# Reading a nanobody interface with BrxF

The target is BrxF, a P-loop-containing protein of the BREX-3 system from Limosilactobacillus mucosae; the sequence shown may be one domain of it. The site combines helical surfaces near the N-terminus with neighbouring loops and a strand.

Target sequence: MNDELLKAIQQSVNDIQGNYYKLKVIKTKSANVNELCKKLGLPYINVNLQLSLFLMKNQSKNNPLTAQQWINNLCKNYQVIVLDYFELLYKPSLKLQPISLMRNLSKYNGIILIWRYDVHRCSNGKISLVYANPNHLEYQIDDITTEEYMGEDYEI

The binder is a 118-residue nanobody, starting from this sequence: QVQLQESGGGLVQPGGSLRLSCAASGSISNIYSMGWYRQVPGKERELVATIFGFGLKNFADSARGRFTISRGNAKNTVYLQMNNLKPEDTAVYYCWSFDSDDDGETTWGQGTQVTVSS

The predicted pose of the binder on its target:
Amino acid sequence: MNDELLKAIQQSVNDIQGNYYKLKVIKTKSANVNELCKKLGLPYINVNLQLSLFLMKNQSKNNPLTAQQWINNLCKNYQVIVLDYFELLYKPSLKLQPISLMRNLSKYNGIILIWRYDVHRCSNGKISLVYANPNHLEYQIDDITTEEYMGEDYEI
Amino acid sequence: QVQLQESGGGLVQPGGSLRLSCAASGSISNIYSMGWYRQVPGKERELVATIFGFGLKNFADSARGRFTISRGNAKNTVYLQMNNLKPEDTAVYYCWSFDSDDDGETTWGQGTQVTVSS
Repeated sequence: MNDELLKAIQQSVNDIQGNYYKLKVIKTKSANVNELCKKLGLPYINVNLQLSLFLMKNQSKNNPLTAQQWINNLCKNYQVIVLDYFELLYKPSLKLQPISLMRNLSKYNGIILIWRYDVHRCSNGKISLVYANPNHLEYQIDDITTEEYMGEDYEI
Repeated sequence: QVQLQESGGGLVQPGGSLRLSCAASGSISNIYSMGWYRQVPGKERELVATIFGFGLKNFADSARGRFTISRGNAKNTVYLQMNNLKPEDTAVYYCWSFDSDDDGETTWGQGTQVTVSS
């Protein structure tokens, strides 16, 4: 039963209504996020899948500007959107900073990120999202606020 | 024990308009979100529009700019105003609701047919 994850997604939608940055991050390993979003009536995008399809149609356009334009256009079309499986945004050739990009986009449109990678919680309460590219042994580390972070790993 | 009844479907020419209604009854006090999905035979249901508690709304890309979603005064009826209809809008439109109690349950209406013919 995914009851706790469902409630975390619901609370994320509720919480962003008054925020300047309408960004929420949910750490989970669950494969059921799409089904939960359907229950709630939320748009859900598998970013790897949809961005891959876009890039295939625009093979000569595999550069940071093209992929950034795609994600910008996607997010601005929704008052709130759930984004999942976005490893492609971390591709080194794109030269993007995905969390910073999403936070900036979240000024106007709600963005709920499903985080499936490392989270480091420091003794002072600092929360860092850590992405390591397996093929290149590179790291991107992004600090997030306690307001942006919806909580710990929600297991099925 | 939420029950949903759709109405307002029908046949319309391209460029025309329809207004769908969905009346909810039963244990409706905890409805968190309501809205519309549509289904073309042989395909999965796709989101059309959602309305949440205090007015937040979401629309599918295909509906944005052409459709409007609203609630009636009693908050147990949801309306989908569909303008500038196109043949690709032809589908069965299902009202749905999500109840926010502990287990969370989705209720679906029986559907209403919208046909846009050239």

All structures and binding effects here come from computation rather than measurement. Each step makes one replacement in the template, the best binder so far, and compares the variant with it. Numbering runs sequentially along each chain, without an antibody numbering scheme.

## Step 1: L56T

Classify L56T, in CDR2, by its predicted effect on affinity: enhancing, reducing or neutral?

Result: Affinity-reducing in the prediction, so the template stays. Binder L56 rests against target Q79 and V80, whereas the threonine variant has no reliable pose. A shorter, more polar side chain probably covers this patch less well.

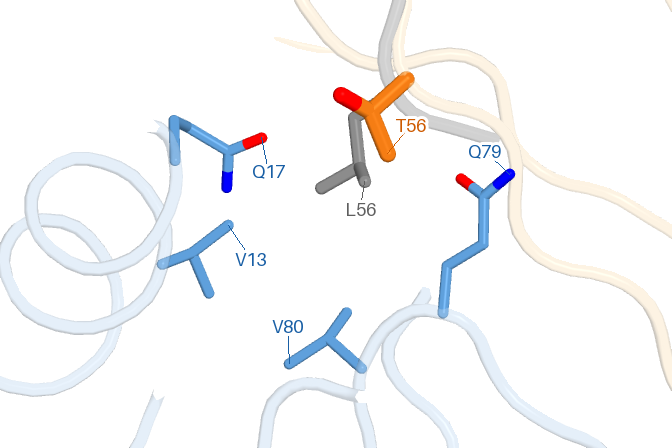
L56T overlaid on the earlier pose near target V13, Q17, Q79 and V80, with the old side chain gray, the new one orange and target residues blue. Only one of the repeated predictions is pictured each time, with dashes for its possible hydrogen bonds; only those that persist from model to model count as bonds in the text.

## Step 2: K57N

Would K57N, in CDR2, strengthen the binder's predicted grip?

Result: No, the modelled grip weakens, and K57 is kept. Its backbone hydrogen-bonds to target Q79, but the variant cannot be placed with confidence. Asparagine offers the same backbone groups, so this contact does not explain the loss.

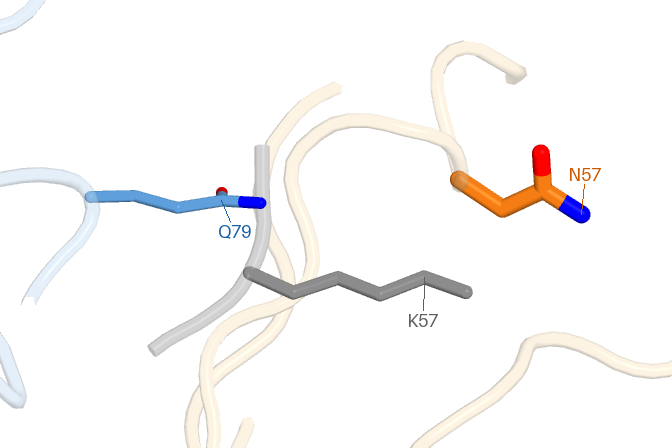
K57N overlaid on the earlier pose, beside target Q79.

## Step 3: L56Y

Judge the L56Y variant: does predicted binding drop?

Result: Yes, predicted binding drops, and leucine stays. No dependable pose emerges to replace its packing on target Q79 and V80. With threonine also unfavorable, the position seems to need a particular shape, which a bulky ring may not supply.

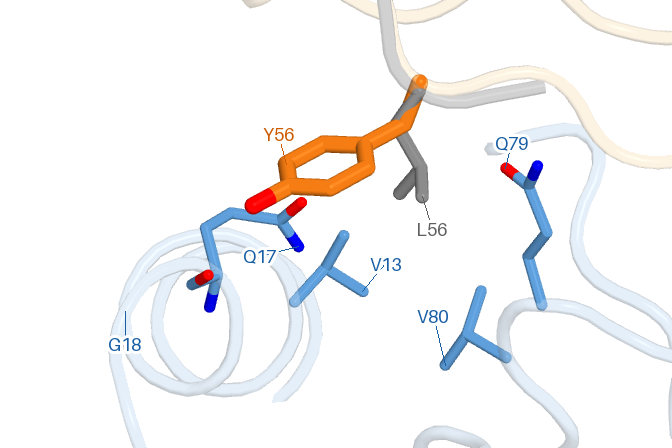
L56Y overlaid on the earlier pose, near target V13, Q17, Q79 and V80.

## Step 4: F54N

If I introduce F54N in CDR2, does predicted binding go down?

Result: No, it goes up sharply in the model, and this variant becomes the template. Binder F54 has no stable contact. N54 hydrogen-bonds to the backbone of target V13, packs against target Q17 and bonds to Q17 through its own backbone. A small amide appears to suit the exposed polar groups where this helix ends.

Binder F52, L56 and N58 also gain packing on target V80, I16 and Y78, respectively. The gain comes despite losing binder E44's salt bridge to target K38, and the packing of binder Y32 and L47 on target N14 and G41.

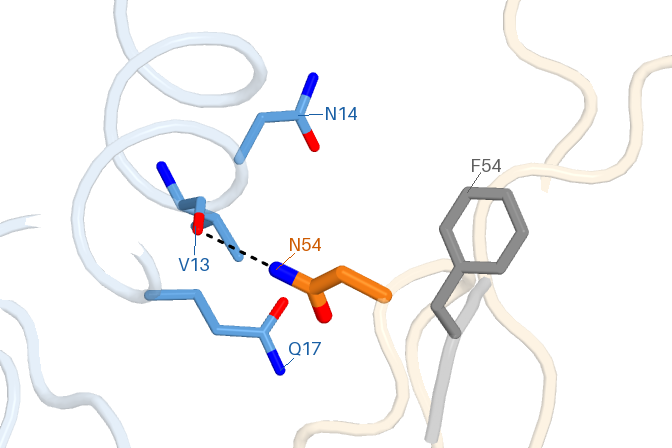
F54N beside target V13, N14 and Q17.

## Step 5: N58D

Is N58D, in CDR2, predicted to be affinity-enhancing, affinity-reducing or neutral?

Result: Strongly affinity-reducing in the prediction, so N58 remains. It packs on target P43 and Y78 and hydrogen-bonds to the backbone of Q79 and V80; the variant yields no trustworthy pose. Aspartate has a similar shape but cannot donate side-chain hydrogen bonds, and its charge may be costly to bury.

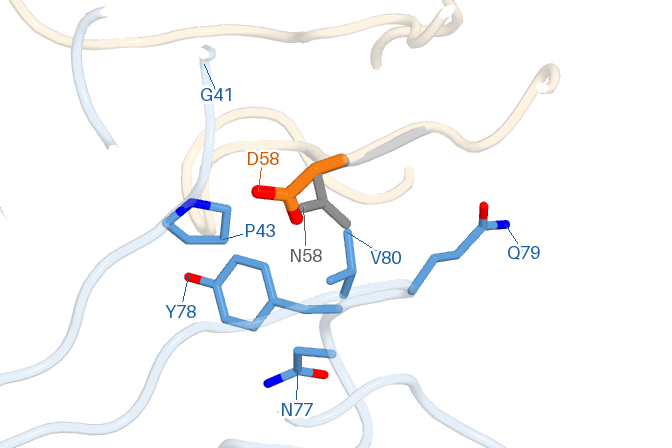
N58D overlaid on the earlier pose, among target P43, Y78, Q79 and V80.

## Step 6: L56T

Would L56T strengthen the predicted grip now that the template carries N54?

Result: No, the computed grip weakens greatly, and the template is unchanged. Binder L56 here lies against target I16 and Q79, and threonine again leaves the pose uncertain. The improvement at position 54 apparently does not make leucine's nonpolar reach dispensable.

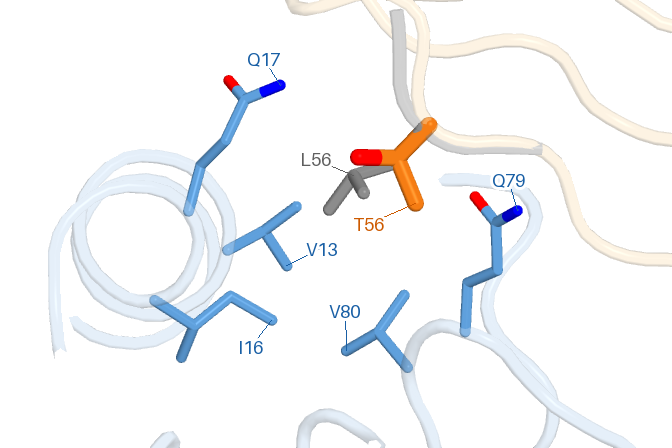
L56T overlaid on the earlier pose, near target I16, Q79 and V80.

## Step 7: S33D

Judge S33D, in CDR1: does predicted binding drop?

Result: Yes, predicted binding drops steeply, so serine is retained. Binder S33 hydrogen-bonds to the backbone of target L40, while the variant has no convincing placement. If the partner is the backbone carbonyl, aspartate would swap a hydroxyl donor for a repelling negative charge.

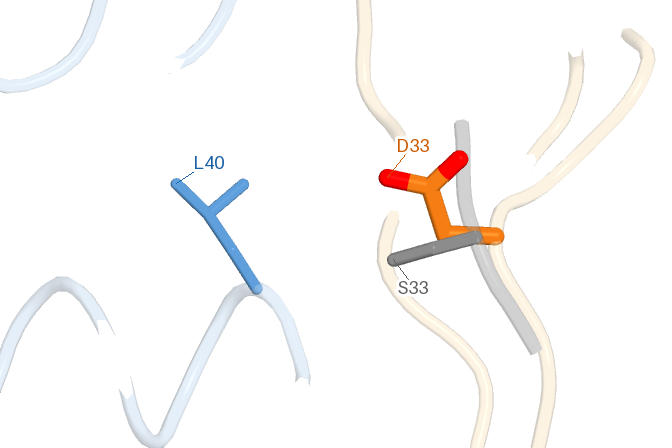
S33D overlaid on the earlier pose, beside target L40.

## Step 8: G104S

If I introduce G104S in CDR3, does predicted binding go down?

Result: No, it holds about steady in the model, and the replacement is not carried forward. Binder G104 only grazes target K39, whereas S104 hydrogen-bonds to it through its own backbone. Such a peripheral bond may gain little over bonding to water.

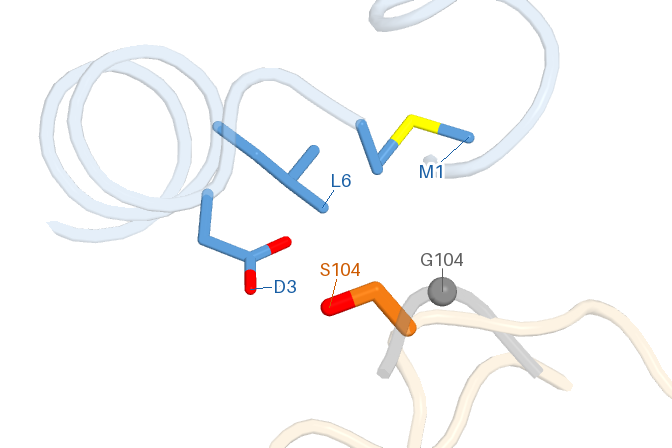
G104S with target M1, D3 and L6.

## Step 9: S100T

Classify S100T, in CDR3: is its predicted effect on affinity enhancing, reducing or neutral?

Result: Strongly affinity-reducing in the prediction, so S100 stays. Serine just brushes target Q10, and threonine packs against it. Binder Y32, F52 and N58 gain packing on target N14, G41 and V80, respectively, while Y32 loses its hydrogen bond to the Q10 backbone. These shifts do not clearly explain so large a loss, but they show that added packing need not help.

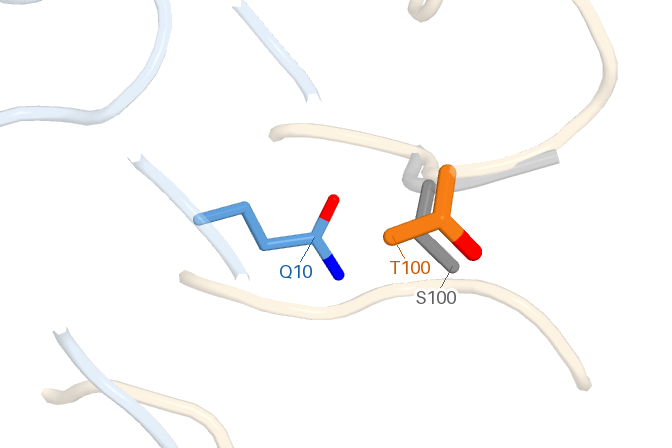
S100T beside target Q10.

## Step 10: N54R

Would N54R strengthen the binder's predicted grip?

Result: No, the modelled grip weakens, and asparagine is kept. R54 retains the backbone-mediated bond to target Q17 but gives up packing on Q17 and the bond to the target V13 backbone. It instead packs on target N14 and bonds to its backbone, while binder F52 gains packing on target G41. Compact asparagine seems to fit this helix end better than either arginine or phenylalanine.

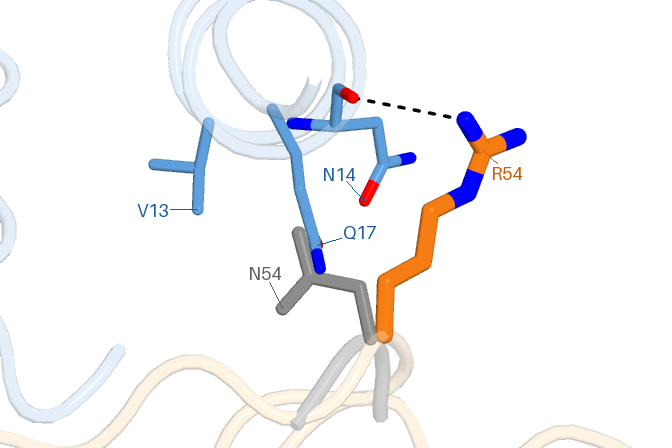
N54R beside target V13, N14 and Q17.

## Step 11: D103N

Judge D103N, in CDR3: does predicted binding drop?

Result: No, predicted binding is roughly unchanged, and so the template stands. Binder D103 scarcely reaches target M1, and N103 has no persistent contact. The charge probably matters little this far out on the rim.

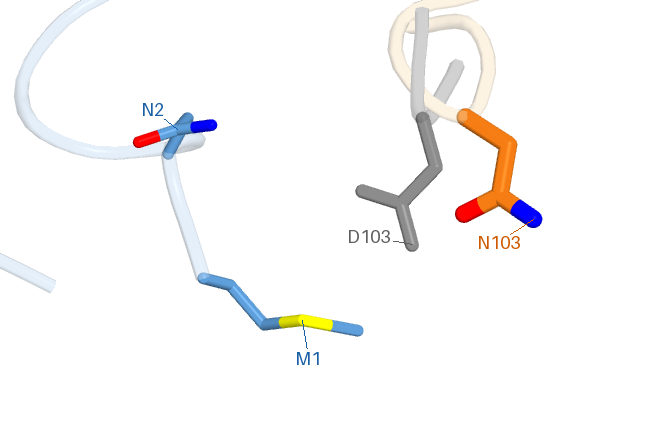
D103N near target M1 and N2.

## Step 12: F52Y

If I introduce F52Y in CDR2, does predicted binding go down?

Result: No, it goes up in the model, and Y52 joins N54 in the template. Binder F52 packs on target V13, L42 and V80. Tyrosine keeps the L42 and V80 contacts, packs on target G41 and hydrogen-bonds to its backbone; binder N54 also gains a bond to target Q17. The ring likely preserves the nonpolar fit while the hydroxyl satisfies a nearby backbone group.

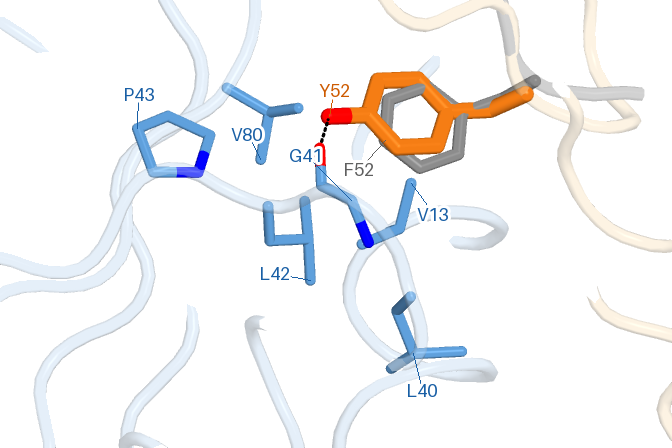
F52Y among target V13, G41, L42 and V80.

## Step 13: Y32F

Is Y32F, in CDR1, predicted to be affinity-enhancing, affinity-reducing or neutral?

Result: Affinity-enhancing in the prediction, and the template takes on F32. Removing the hydroxyl sacrifices hydrogen bonds to target N14 and the Q10 backbone. The ring still packs on target Q10 and L40, and now on V13 too. Binder L47 regains target G41, while binder G104 loses a backbone bond to target K39. Nonpolar fit seems worth more here than the hydroxyl's bonds, whose formation requires shedding water.

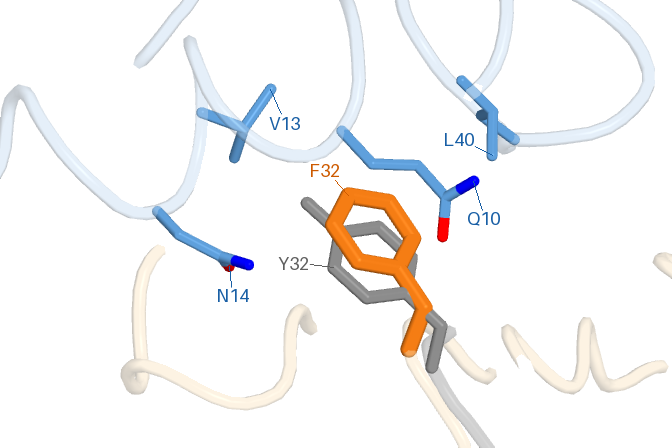
Y32F among target Q10, V13, N14 and L40.

## Step 14: Y52R

Would Y52R strengthen the binder's predicted grip?

Result: No, the computed grip weakens greatly, so tyrosine stays. In this template Y52 packs on target V13, G41, L42 and V80 and bonds to the G41 backbone. The arginine variant has no reliable pose. A flexible, charged chain is probably a poor match for a nonpolar patch that accepts either aromatic ring.

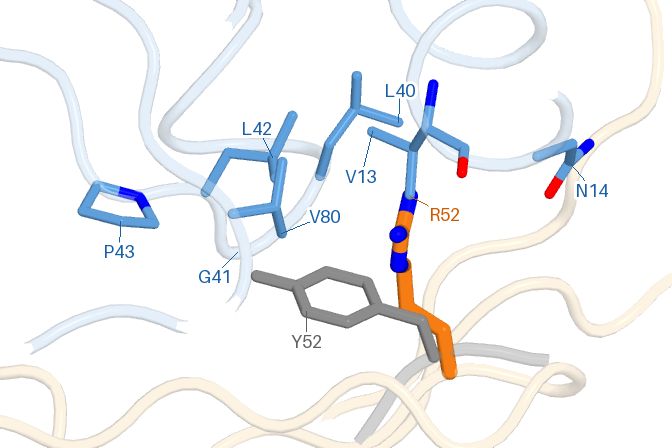
Y52R overlaid on the earlier pose, among target V13, G41, L42 and V80.

## Step 15: T106D

Judge T106D, in CDR3: does predicted binding drop?

Result: No, predicted binding holds about level, and T106 is kept. Threonine makes only glancing contact with target K39, and aspartate makes no lasting contact at all. An opposite charge nearby does not guarantee a salt bridge.

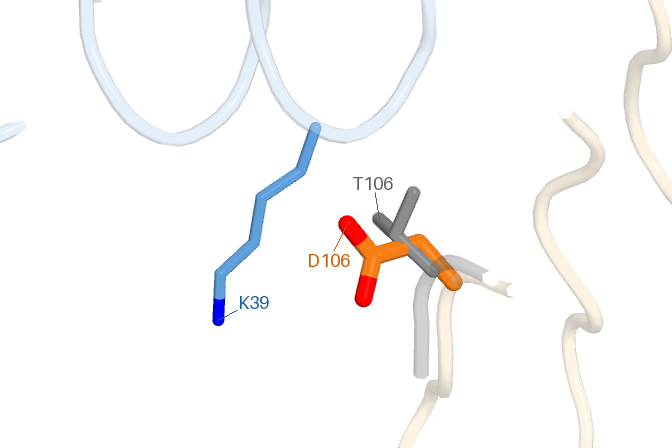
T106D near target K39.

## Step 16: L56D

If I introduce L56D, does predicted binding go down?

Result: Yes, it falls sharply in the model, and leucine remains. Binder L56 packs on target Q79 and V80, whereas the aspartate variant cannot be positioned confidently. Together with threonine and tyrosine, this suggests a need for a medium-sized, nonpolar side chain.

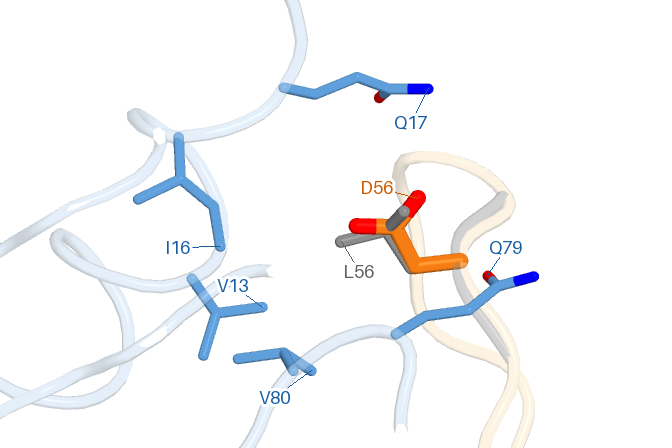
L56D overlaid on the earlier pose, near target I16, Q79 and V80.

## What the predictions favor

The best design comes from step 13 and carries F54N, F52Y and Y32F. Its predicted binding is far better than the starting design's, and its interface is modelled with confidence.

Final sequence: QVQLQESGGGLVQPGGSLRLSCAASGSISNIFSMGWYRQVPGKERELVATIYGNGLKNFADSARGRFTISRGNAKNTVYLQMNNLKPEDTAVYYCWSFDSDDDGETTWGQGTQVTVSS

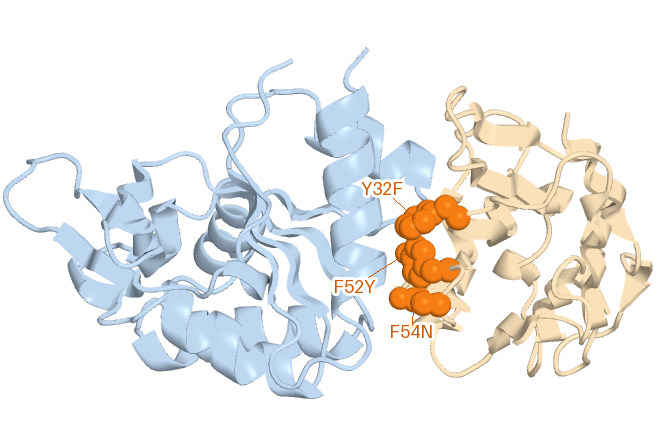
The final complex, with the target pale blue, the binder pale orange and side chains that differ from the start as orange spheres.

The predictions favor aromatic cover for the nonpolar patch around target V13, L40, L42 and V80. Binder position 32 prefers phenylalanine, while position 52 prefers tyrosine, whose hydroxyl can reach the target G41 backbone. Leucine suits binder position 56, beside target Q79 and V80. Binder L47, W96 and F98 add packing, though their roles are untested.

Around this core, the models favor small, neutral side chains that hydrogen-bond to the target's backbone: binder S33 to L40, N54 to V13, and N58 to Q79 and V80. Binder T50 and R64, also untested, bond to the backbone of target G41 and N77, respectively.

The predictions argue against aspartate at binder positions 33, 56 and 58, arginine at 52 and 54, and threonine or tyrosine at 56. K57 and S100 are best retained, although their contacts do not show why. The replacements tried on the CDR3 rim, at 103, 104 and 106, make little predicted difference.